How do you get a grip on a protein surface that mixes exposed backbone, greasy side chains and charged groups? Any polar group a binder buries gives up water and needs a new partner, while the hydrocarbon needs a close fit. That is our problem on the thiol reductase thioredoxin from Niallia.

Here is the target: MKLVKFYQPSCIPCQSVENYLQDKGIIYDSVNVHESPGIASEYGVLGTPVTILLNNAGIEIQRSIGYRPEELEEMITHL

And here is our starting nanobody: QVQLQESGGGSVQAGGSLKLSCAASGRIDSNYAMGWFRQAPGQDREFVATIARSGKTYYADSVKGRFTISRDNAKNTGYLQMNSLKPEDTAVYYCAAMLLDGDGTFVGDIYWGQGTQVTVSS

The predicted pose of the binder on its target:
Amino acid sequence: MKLVKFYQPSCIPCQSVENYLQDKGIIYDSVNVHESPGIASEYGVLGTPVTILLNNAGIEIQRSIGYRPEELEEMITHL
Amino acid sequence: QVQLQESGGGSVQAGGSLKLSCAASGRIDSNYAMGWFRQAPGQDREFVATIARSGKTYYADSVKGRFTISRDNAKNTGYLQMNSLKPEDTAVYYCAAMLLDGDGTFVGDIYWGQGTQVTVSS
């Protein structure tokens, strides 16, 4: 299981997601959608933040849109 | 303030089809994405499909090739055509509107419909 956080610069709720994950000590990948728009498009990320839980085959299990700490809390239980 | 109303749910046999609708009312700003999610009992809400204002679409792997999302921006209505339905598709289906600011940041909470039940029997 792996978390991927999609973000952009100057995005306040993106910072909230990052602070939550860092406070919990979670290892995650980050994708700057301005630097990697092709990756964002591949996952249907139409805005930021989006946090996606992937299985070991790279298939999406869950996503959380915006800053929703109750959803993030549940997602990290799968790591 | 935005309200979403789903319709078109019901019961069908496996292999059947249903078309869900999601009518948005109230004031929606010009930039929003529409999505469909589903939740079966005892499971987390699962992403099904999204559609941008531009019409670009994305699907979960479990529904690709069977489901088609569309939208009519003039009517503020989204649709989910569900074909080749399987018992595993049984869930409450929720429409979502996800508002974006001019920089592409999701703003505020997600607007959700009340849900519509889809039941697929074998």
């Amino acid at each position: 299981m792996k978390l991927v956080k999609f973000y952009q610069p100057s995005c306040i709720p993106c910072q909230s997601v990052e602070n939550y994950l860092q406070d919990k000590g979670i290892i995650y990948d980050s994708v700057n959608v301005h630097e990697s728009p092709g990756i964002a498009s591949e996952y249907g990320v139409l805005g930021t933040p989006v946090t996606i839980l992937l299985n070991n085959a790279g298939i999406e299990i869950q996503r959380s849109i915006g800053y929703r700490p109750e959803e993030l809390e549940e997602m990290i239980t799968h790591l | 303030q935005v309200q979403l109303q789903e319709s078109g749910g019901g019961s069908v046999q496996a292999g059947g089809s249903l078309k869900l609708s999601c009518a948005a009312s109230g004031r929606i700003d010009s930039n929003y994405a529409m999505g469909w999610f589903r939740q079966a009992p005892g499971q987390d809400r699962e992403f099904v499909a999204t559609i941008a204002r531009s019409g670009k679409t994305y699907y979960a792997d479990s529904v690709k090739g069977r489901f088609t999302i569309s939208r009519d921006n003039a009517k503020n209505t989204g649709y989910l055509q569900m074909n080749s339905l399987k018992p595993e598709d049984t869930a409450v289906y929720y429409c979502a509107a996800m508002l974006l600011d001019g920089d592409g940041t999701f703003v505020g909470d997600i607007y959700w419909g009340q849900g519509t039940q889809v039941t697929v029997s074998s």

Numbering runs sequentially along each chain, not by an antibody scheme. Every structure and outcome you will meet is computed; none is measured.

## Variant 1

We begin with the nanobody replacements Tyr58→Trp/Gly104→Pro/Ile110→Met. Tyr58, in CDR2, hydrogen-bonds to target Ser41 and lies against Gly44 and Leu46. In CDR3, the Gly104 backbone bonds to target Gln8 and Thr48, and Ile110 touches target Ile65.

The combination is expected to reduce affinity sharply, so the starting design remains the current lead. No reliable binding geometry emerges. Proline lacks a backbone NH and restricts a loop, making it one suspect.

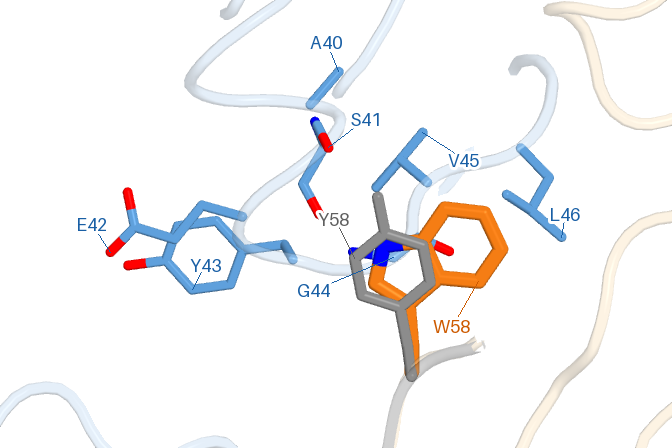
Tyr58→Trp overlaid on the earlier pose, with the old side chain gray, the new one orange, and target residues including Ser41, Gly44 and Leu46 blue. Dashes in these pictures mark polar contacts in a single prediction; some don't hold up in repeat predictions, and the text doesn't count them.

## Variant 2

Next, Tyr58→Phe/Asp103→Glu/Ile110→Glu revisits two of those positions and adds Asp103, whose backbone bonds to target Gln8. Expected affinity falls steeply, and the complex is uncertain. Losing the tyrosine hydroxyl, or putting charge beside target Ile65, could be costly.

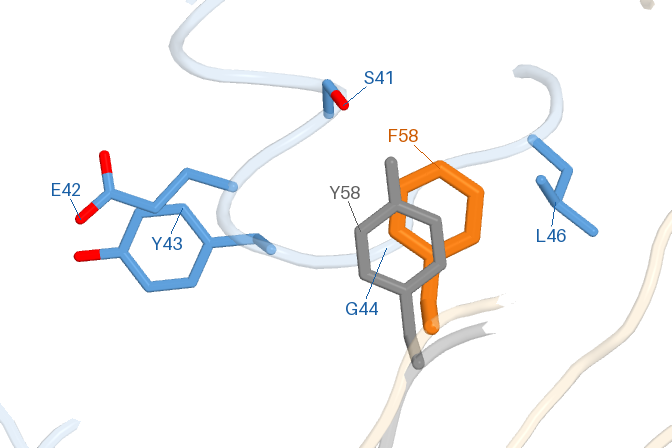
Tyr58→Phe near target Ser41, Gly44 and Leu46.

## Variant 3

Consider Ser54→Asn/Thr105→Ser. Ser54 has no steady target contact, whereas Thr105 hydrogen-bonds to target Gln8 and rests against Pro13. This pair is expected to reduce affinity greatly. No dependable pose remains; perhaps the threonine methyl matters, since serine keeps the hydroxyl.

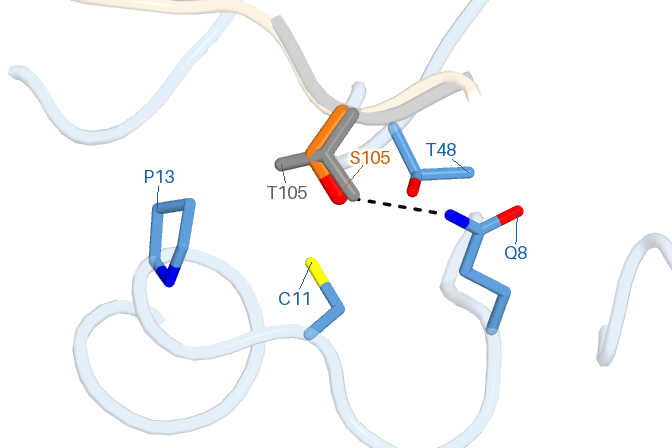
Thr105→Ser beside target Gln8, Cys11 and Pro13.

## Variant 4

Thr50→Ser/Asp103→Ser/Thr105→His alters two partners of target Gln8, plus Thr50, which grazes target Gly44 and Leu46. We get a large predicted loss of affinity and no trustworthy geometry. Histidine may be too bulky beside target Pro13.

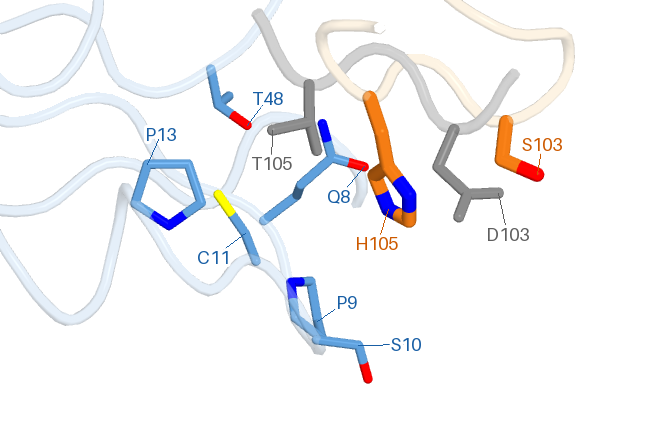
Thr105→His/Asp103→Ser with target Gln8, Cys11 and Pro13.

## Variant 5

Now take Leu100→Lys/Gly104→Arg. Leu100 brushes target Leu46 and Gly47, and Gly104 makes the backbone bonds we met earlier. These replacements are expected to reduce affinity severely. Placement becomes uncertain, possibly because long, charged side chains disturb the loop's close approach.

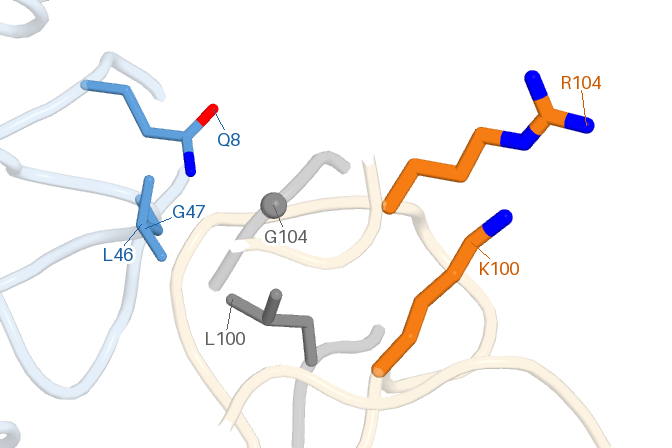
Gly104→Arg/Leu100→Lys overlaid on the earlier pose, near target Gln8, Leu46 and Gly47.

## Variant 6

What about Thr50→Tyr/Ile51→Val/Asp103→Asn? Thr50 and Ile51 only skim target Leu46, and Asp103 meets target Gln8 through its backbone. This variant is expected to enhance affinity, and all three replacements enter the current lead.

Tyr50 now hydrogen-bonds to target Arg63 and to the backbone of Gly44 and Leu46, while pressing against Gly44, Leu46 and Ile65. A ring tipped with a hydroxyl plausibly suits this mixed surface, reaching where threonine cannot. Binder positions 51 and 103 keep their contacts, though we cannot exclude a contribution from them.

Meanwhile, Tyr58 trades packing against target Ser41 and Leu46 for contacts with Glu60 and Arg63, and Gly104 loses its bond to target Gln8.

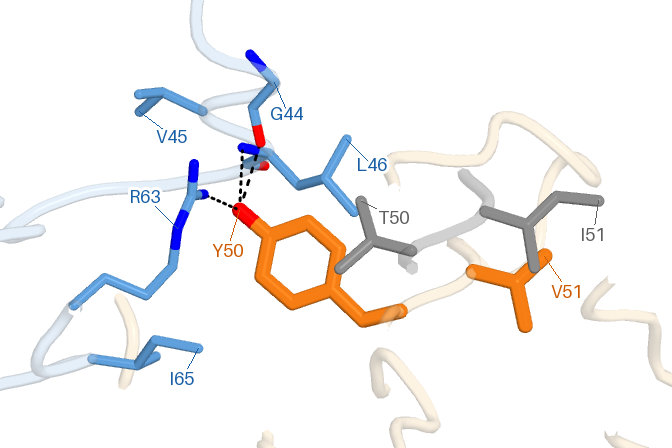
Thr50→Tyr/Ile51→Val with target Gly44, Leu46, Arg63 and Ile65.

## Variant 7

On that background comes Ala52→Ser/Tyr58→Asp/Asn103→Thr. Ala52 grazes target Leu46, and the Asn103 backbone bonds to target Gln8. Tyr58 contacts target Tyr43, Gly44, Glu60 and Arg63. Predicted affinity drops heavily, with no credible pose. Aspartate could be repelled by target Glu60.

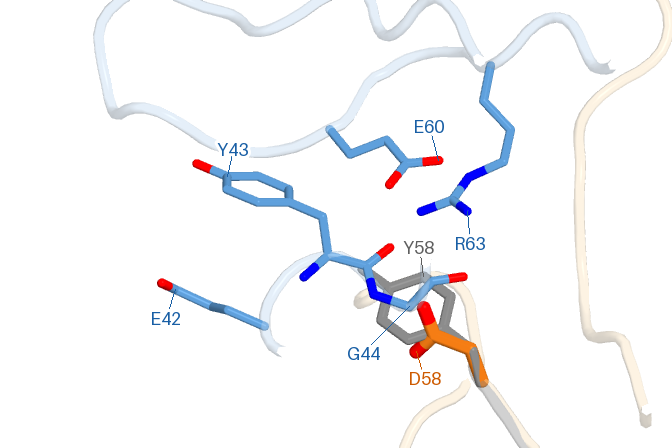
Tyr58→Asp overlaid on the earlier pose, near target Tyr43, Gly44, Glu60 and Arg63.

## Variant 8

Tyr58→Ala/Ile110→His removes that same ring and changes Ile110, which now leans against target Arg68. The pair is expected to enhance affinity greatly, and both replacements join the current lead.

Ala58 retains only the contact with target Gly44. His110 touches target Ile65 and Arg68 and hydrogen-bonds to the Ile65 backbone, something an isoleucine side chain cannot do. Elsewhere, binder Phe47 reaches target Ile65 and Thr105 reaches target Cys11, while Tyr50 loses its packing against target Gly44. Less bulk at 58 may let the nanobody settle as histidine adds an anchor, but we cannot separate their effects.

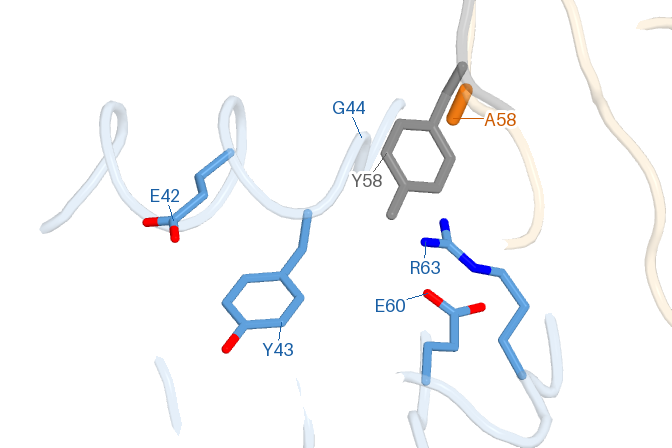
Tyr58→Ala with target Tyr43, Gly44, Glu60 and Arg63.

## Variant 9

We turn to Tyr50→Asp/Gly104→Ile/Phe106→Asn. Tyr50 holds its hydrogen-bond network, and Gly104 and Phe106 both pair with the target's Thr48 backbone. Phe106 also covers target Leu46, Gly47, Thr48, Val50 and Ile65. The trio is expected to reduce affinity drastically. No clear complex emerges; small polar groups probably cover this greasy patch poorly.

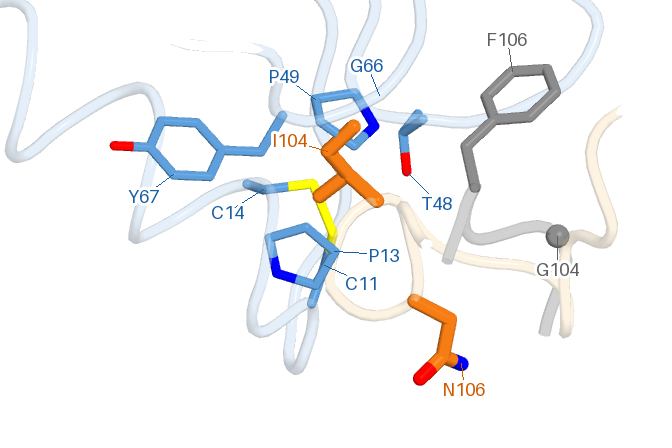
Phe106→Asn/Gly104→Ile overlaid on the earlier pose, near target Pro13, Thr48, Pro49 and Gly66.

## Variant 10

In Val51→Leu/Phe106→Ile, we change a glancing contact with target Leu46 and the ring over target Val50 and Ile65. Expected affinity is far lower, and the pose is unresolved. Hydrophobicity alone may not suffice at 106, where a branched chain replaces a flat face.

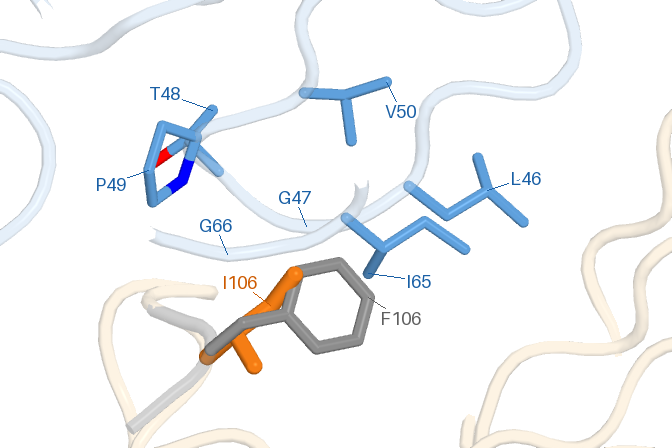
Phe106→Ile among target Leu46, Thr48, Val50 and Ile65.

## Variant 11

Asn103→Arg/Gly104→Leu/Asp109→Glu changes backbone partners of target Gln8 and Thr48, plus Asp109, which lightly meets target Arg68. Together they are expected to reduce affinity substantially. Without a reliable structure, crowding around binder position 104 is only a guess.

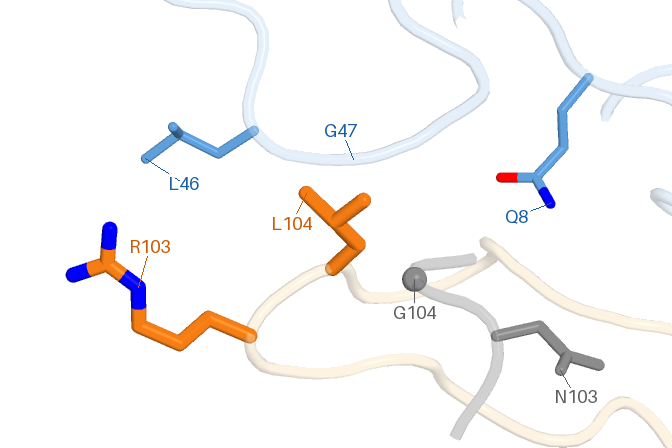
Gly104→Leu/Asn103→Arg near target Gln8, Leu46 and Gly47.

## Variant 12

Here we have Tyr50→Arg/Gly104→Asp/Thr105→Ser, at residues that bond to target Arg63, Thr48 and Gln8, respectively. Binding is predicted to be much weaker, with no settled orientation. Arginine may repel target Arg63, although either CDR3 replacement could also be responsible.

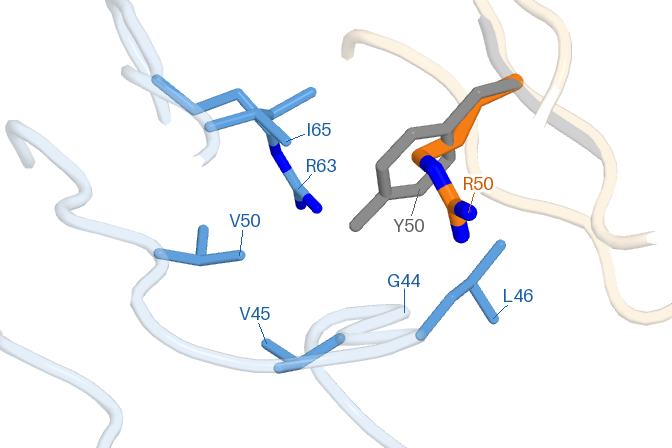
Tyr50→Arg overlaid on the earlier pose, near target Leu46, Arg63 and Ile65.

## Variant 13

Tyr50→Thr/Leu100→Asn restores threonine where tyrosine links the target backbone and Arg63, and alters a faint contact with target Leu46 and Gly47. This is expected to reduce affinity, plainly though not drastically.

Thr50 merely brushes target Leu46 and Ile65, Asn100 has no steady contact, and Gly104 regains its bond to target Gln8. The vanished tyrosine network is a likely cause, though position 100 may contribute.

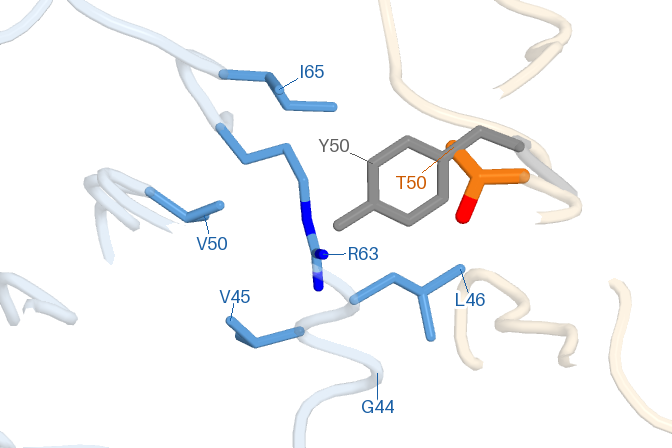
Tyr50→Thr with target Gly44, Leu46, Arg63 and Ile65.

## Variant 14

With Tyr50→Glu/Phe106→Asn, we replace two rings that touch target Leu46 and Ile65. Predicted affinity plunges, and no convincing pose survives. Glutamate might pair with target Arg63, but that apparently cannot make up for the lost aromatic surface.

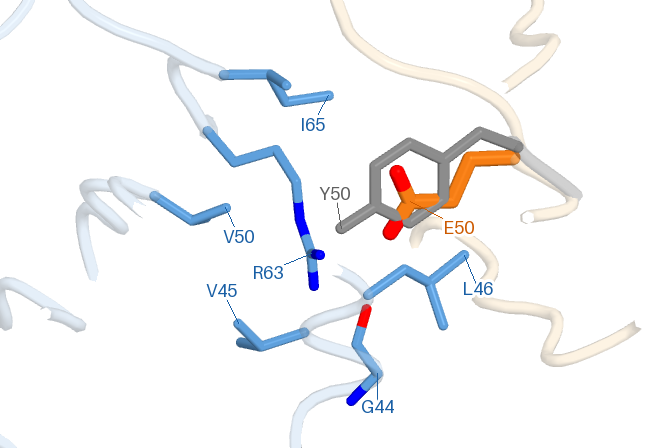
Tyr50→Glu overlaid on the earlier pose, near target Leu46, Arg63 and Ile65.

## Variant 15

Try Ala58→Thr/Phe106→Met. Ala58 sits against target Gly44, and Phe106 spans the patch around target Val50. The pair is expected to reduce affinity strongly, leaving the geometry in doubt. Flexible methionine may imitate a rigid ring poorly, or threonine may crowd target Gly44.

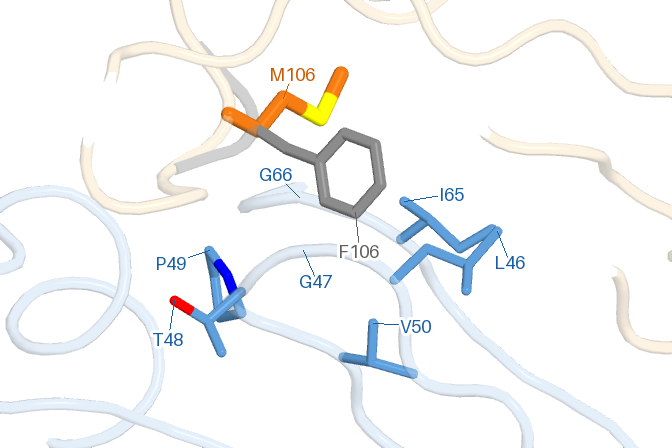
Phe106→Met among target Leu46, Thr48, Val50 and Ile65.

## Variant 16

Tyr50→Trp/Gly104→Leu/His110→Trp enlarges residues that bond to the target backbone at Gly44 and Leu46, at Thr48, and at Ile65. The expected loss of affinity is large, with no secure placement. Tryptophan is aromatic too, but may be unable to position its donor as tyrosine or histidine does.

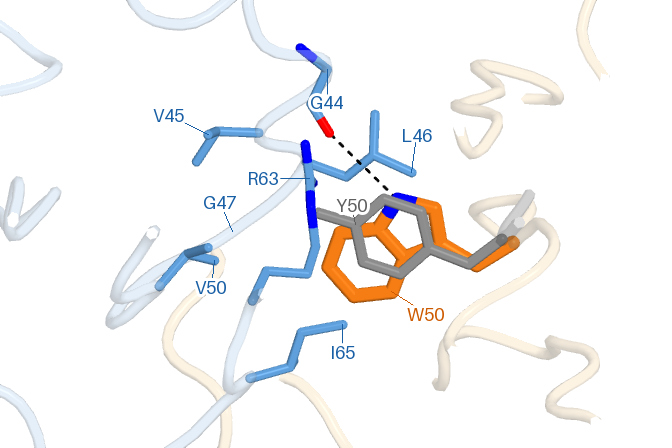
Tyr50→Trp near target Gly44, Leu46, Arg63 and Ile65.

## Variant 17

Tyr50→Thr/Ala58→Tyr/Met98→Ile returns two partners of target Gly44 to their starting identities and changes Met98, which touches target Ile65. This variant is expected to reduce affinity steeply and yields no reliable complex. Since Thr50 also occurs in the milder variant 13, bulk at 58 or branching at 98 probably adds to the cost.

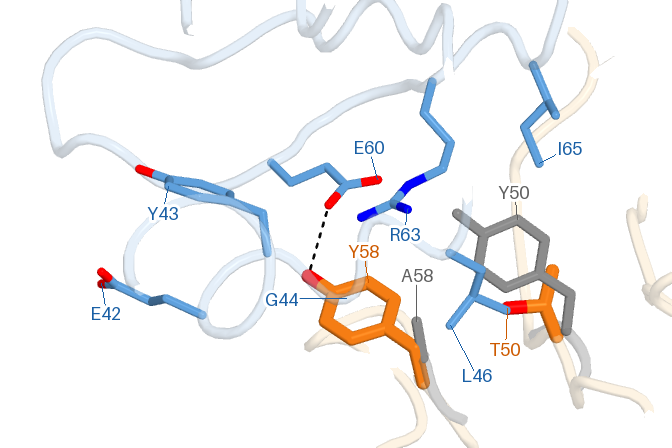
Tyr50→Thr/Ala58→Tyr with target Gly44, Leu46, Glu60 and Arg63.

## Variant 18

Now consider Val51→Ile/Gly104→His/His110→Leu. Val51 skims target Leu46, while Gly104 and His110 bond to the target backbone at Thr48 and Ile65. Predicted affinity falls a long way.

Ile51 still skims target Leu46, and His104 keeps the bond to target Thr48, but Leu110 touches only target Arg68. Framework residues Asp44, Phe47 and Asp61 lose their packing against target Glu74, Ile65 and Ile59, respectively. Removing the histidine anchor may loosen the wider interface, though strain at 104 is also possible.

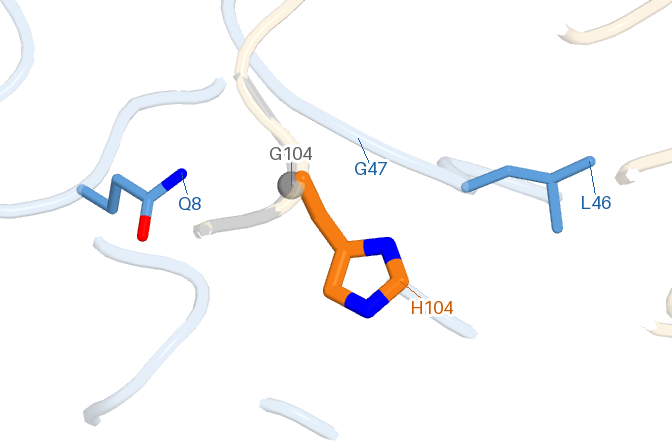
Gly104→His near target Gln8, Leu46 and Gly47.

## What the predictions favor

The best design overall is variant 8, carrying Thr50→Tyr/Ile51→Val/Tyr58→Ala/Asp103→Asn/Ile110→His. Together these are expected to enhance affinity greatly over the start, although confidence in the modelled interface is moderate.

Its sequence is: QVQLQESGGGSVQAGGSLKLSCAASGRIDSNYAMGWFRQAPGQDREFVAYVARSGKTAYADSVKGRFTISRDNAKNTGYLQMNSLKPEDTAVYYCAAMLLDGNGTFVGDHYWGQGTQVTVSS

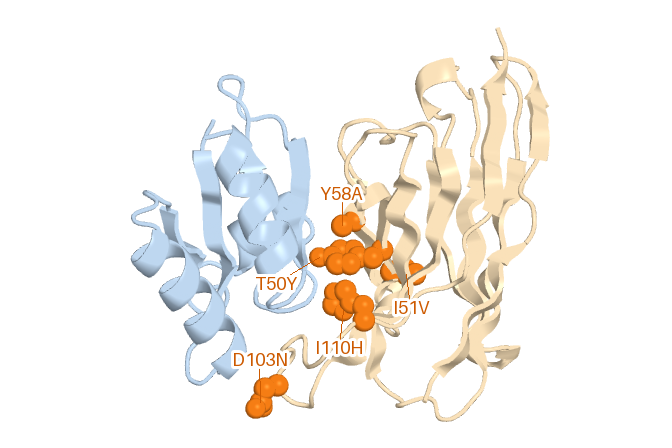
The whole final complex, with the target pale blue, the binder pale orange, and side chains that differ from the start as orange spheres.

So what does this target want? The predictions favor a binder that covers target Leu46, Val50 and Ile65 while hydrogen-bonding to the nearby backbone. On the nanobody, that means a hydroxyl-bearing ring at Tyr50, a flat hydrophobic ring at Phe106 and a compact polar ring at His110, supported by Phe47 and Met98. They also favor small alanine at 58, glycine at 104 beside target Thr48, and threonine at 105 between target Gln8 and Pro13.

Because the replacements always come in groups, each preference is an inference. With that caution, the predictions argue against charge or a short side chain at binder position 50, any side chain at 104, losing the ring at 106, and a purely greasy or oversized residue at 110.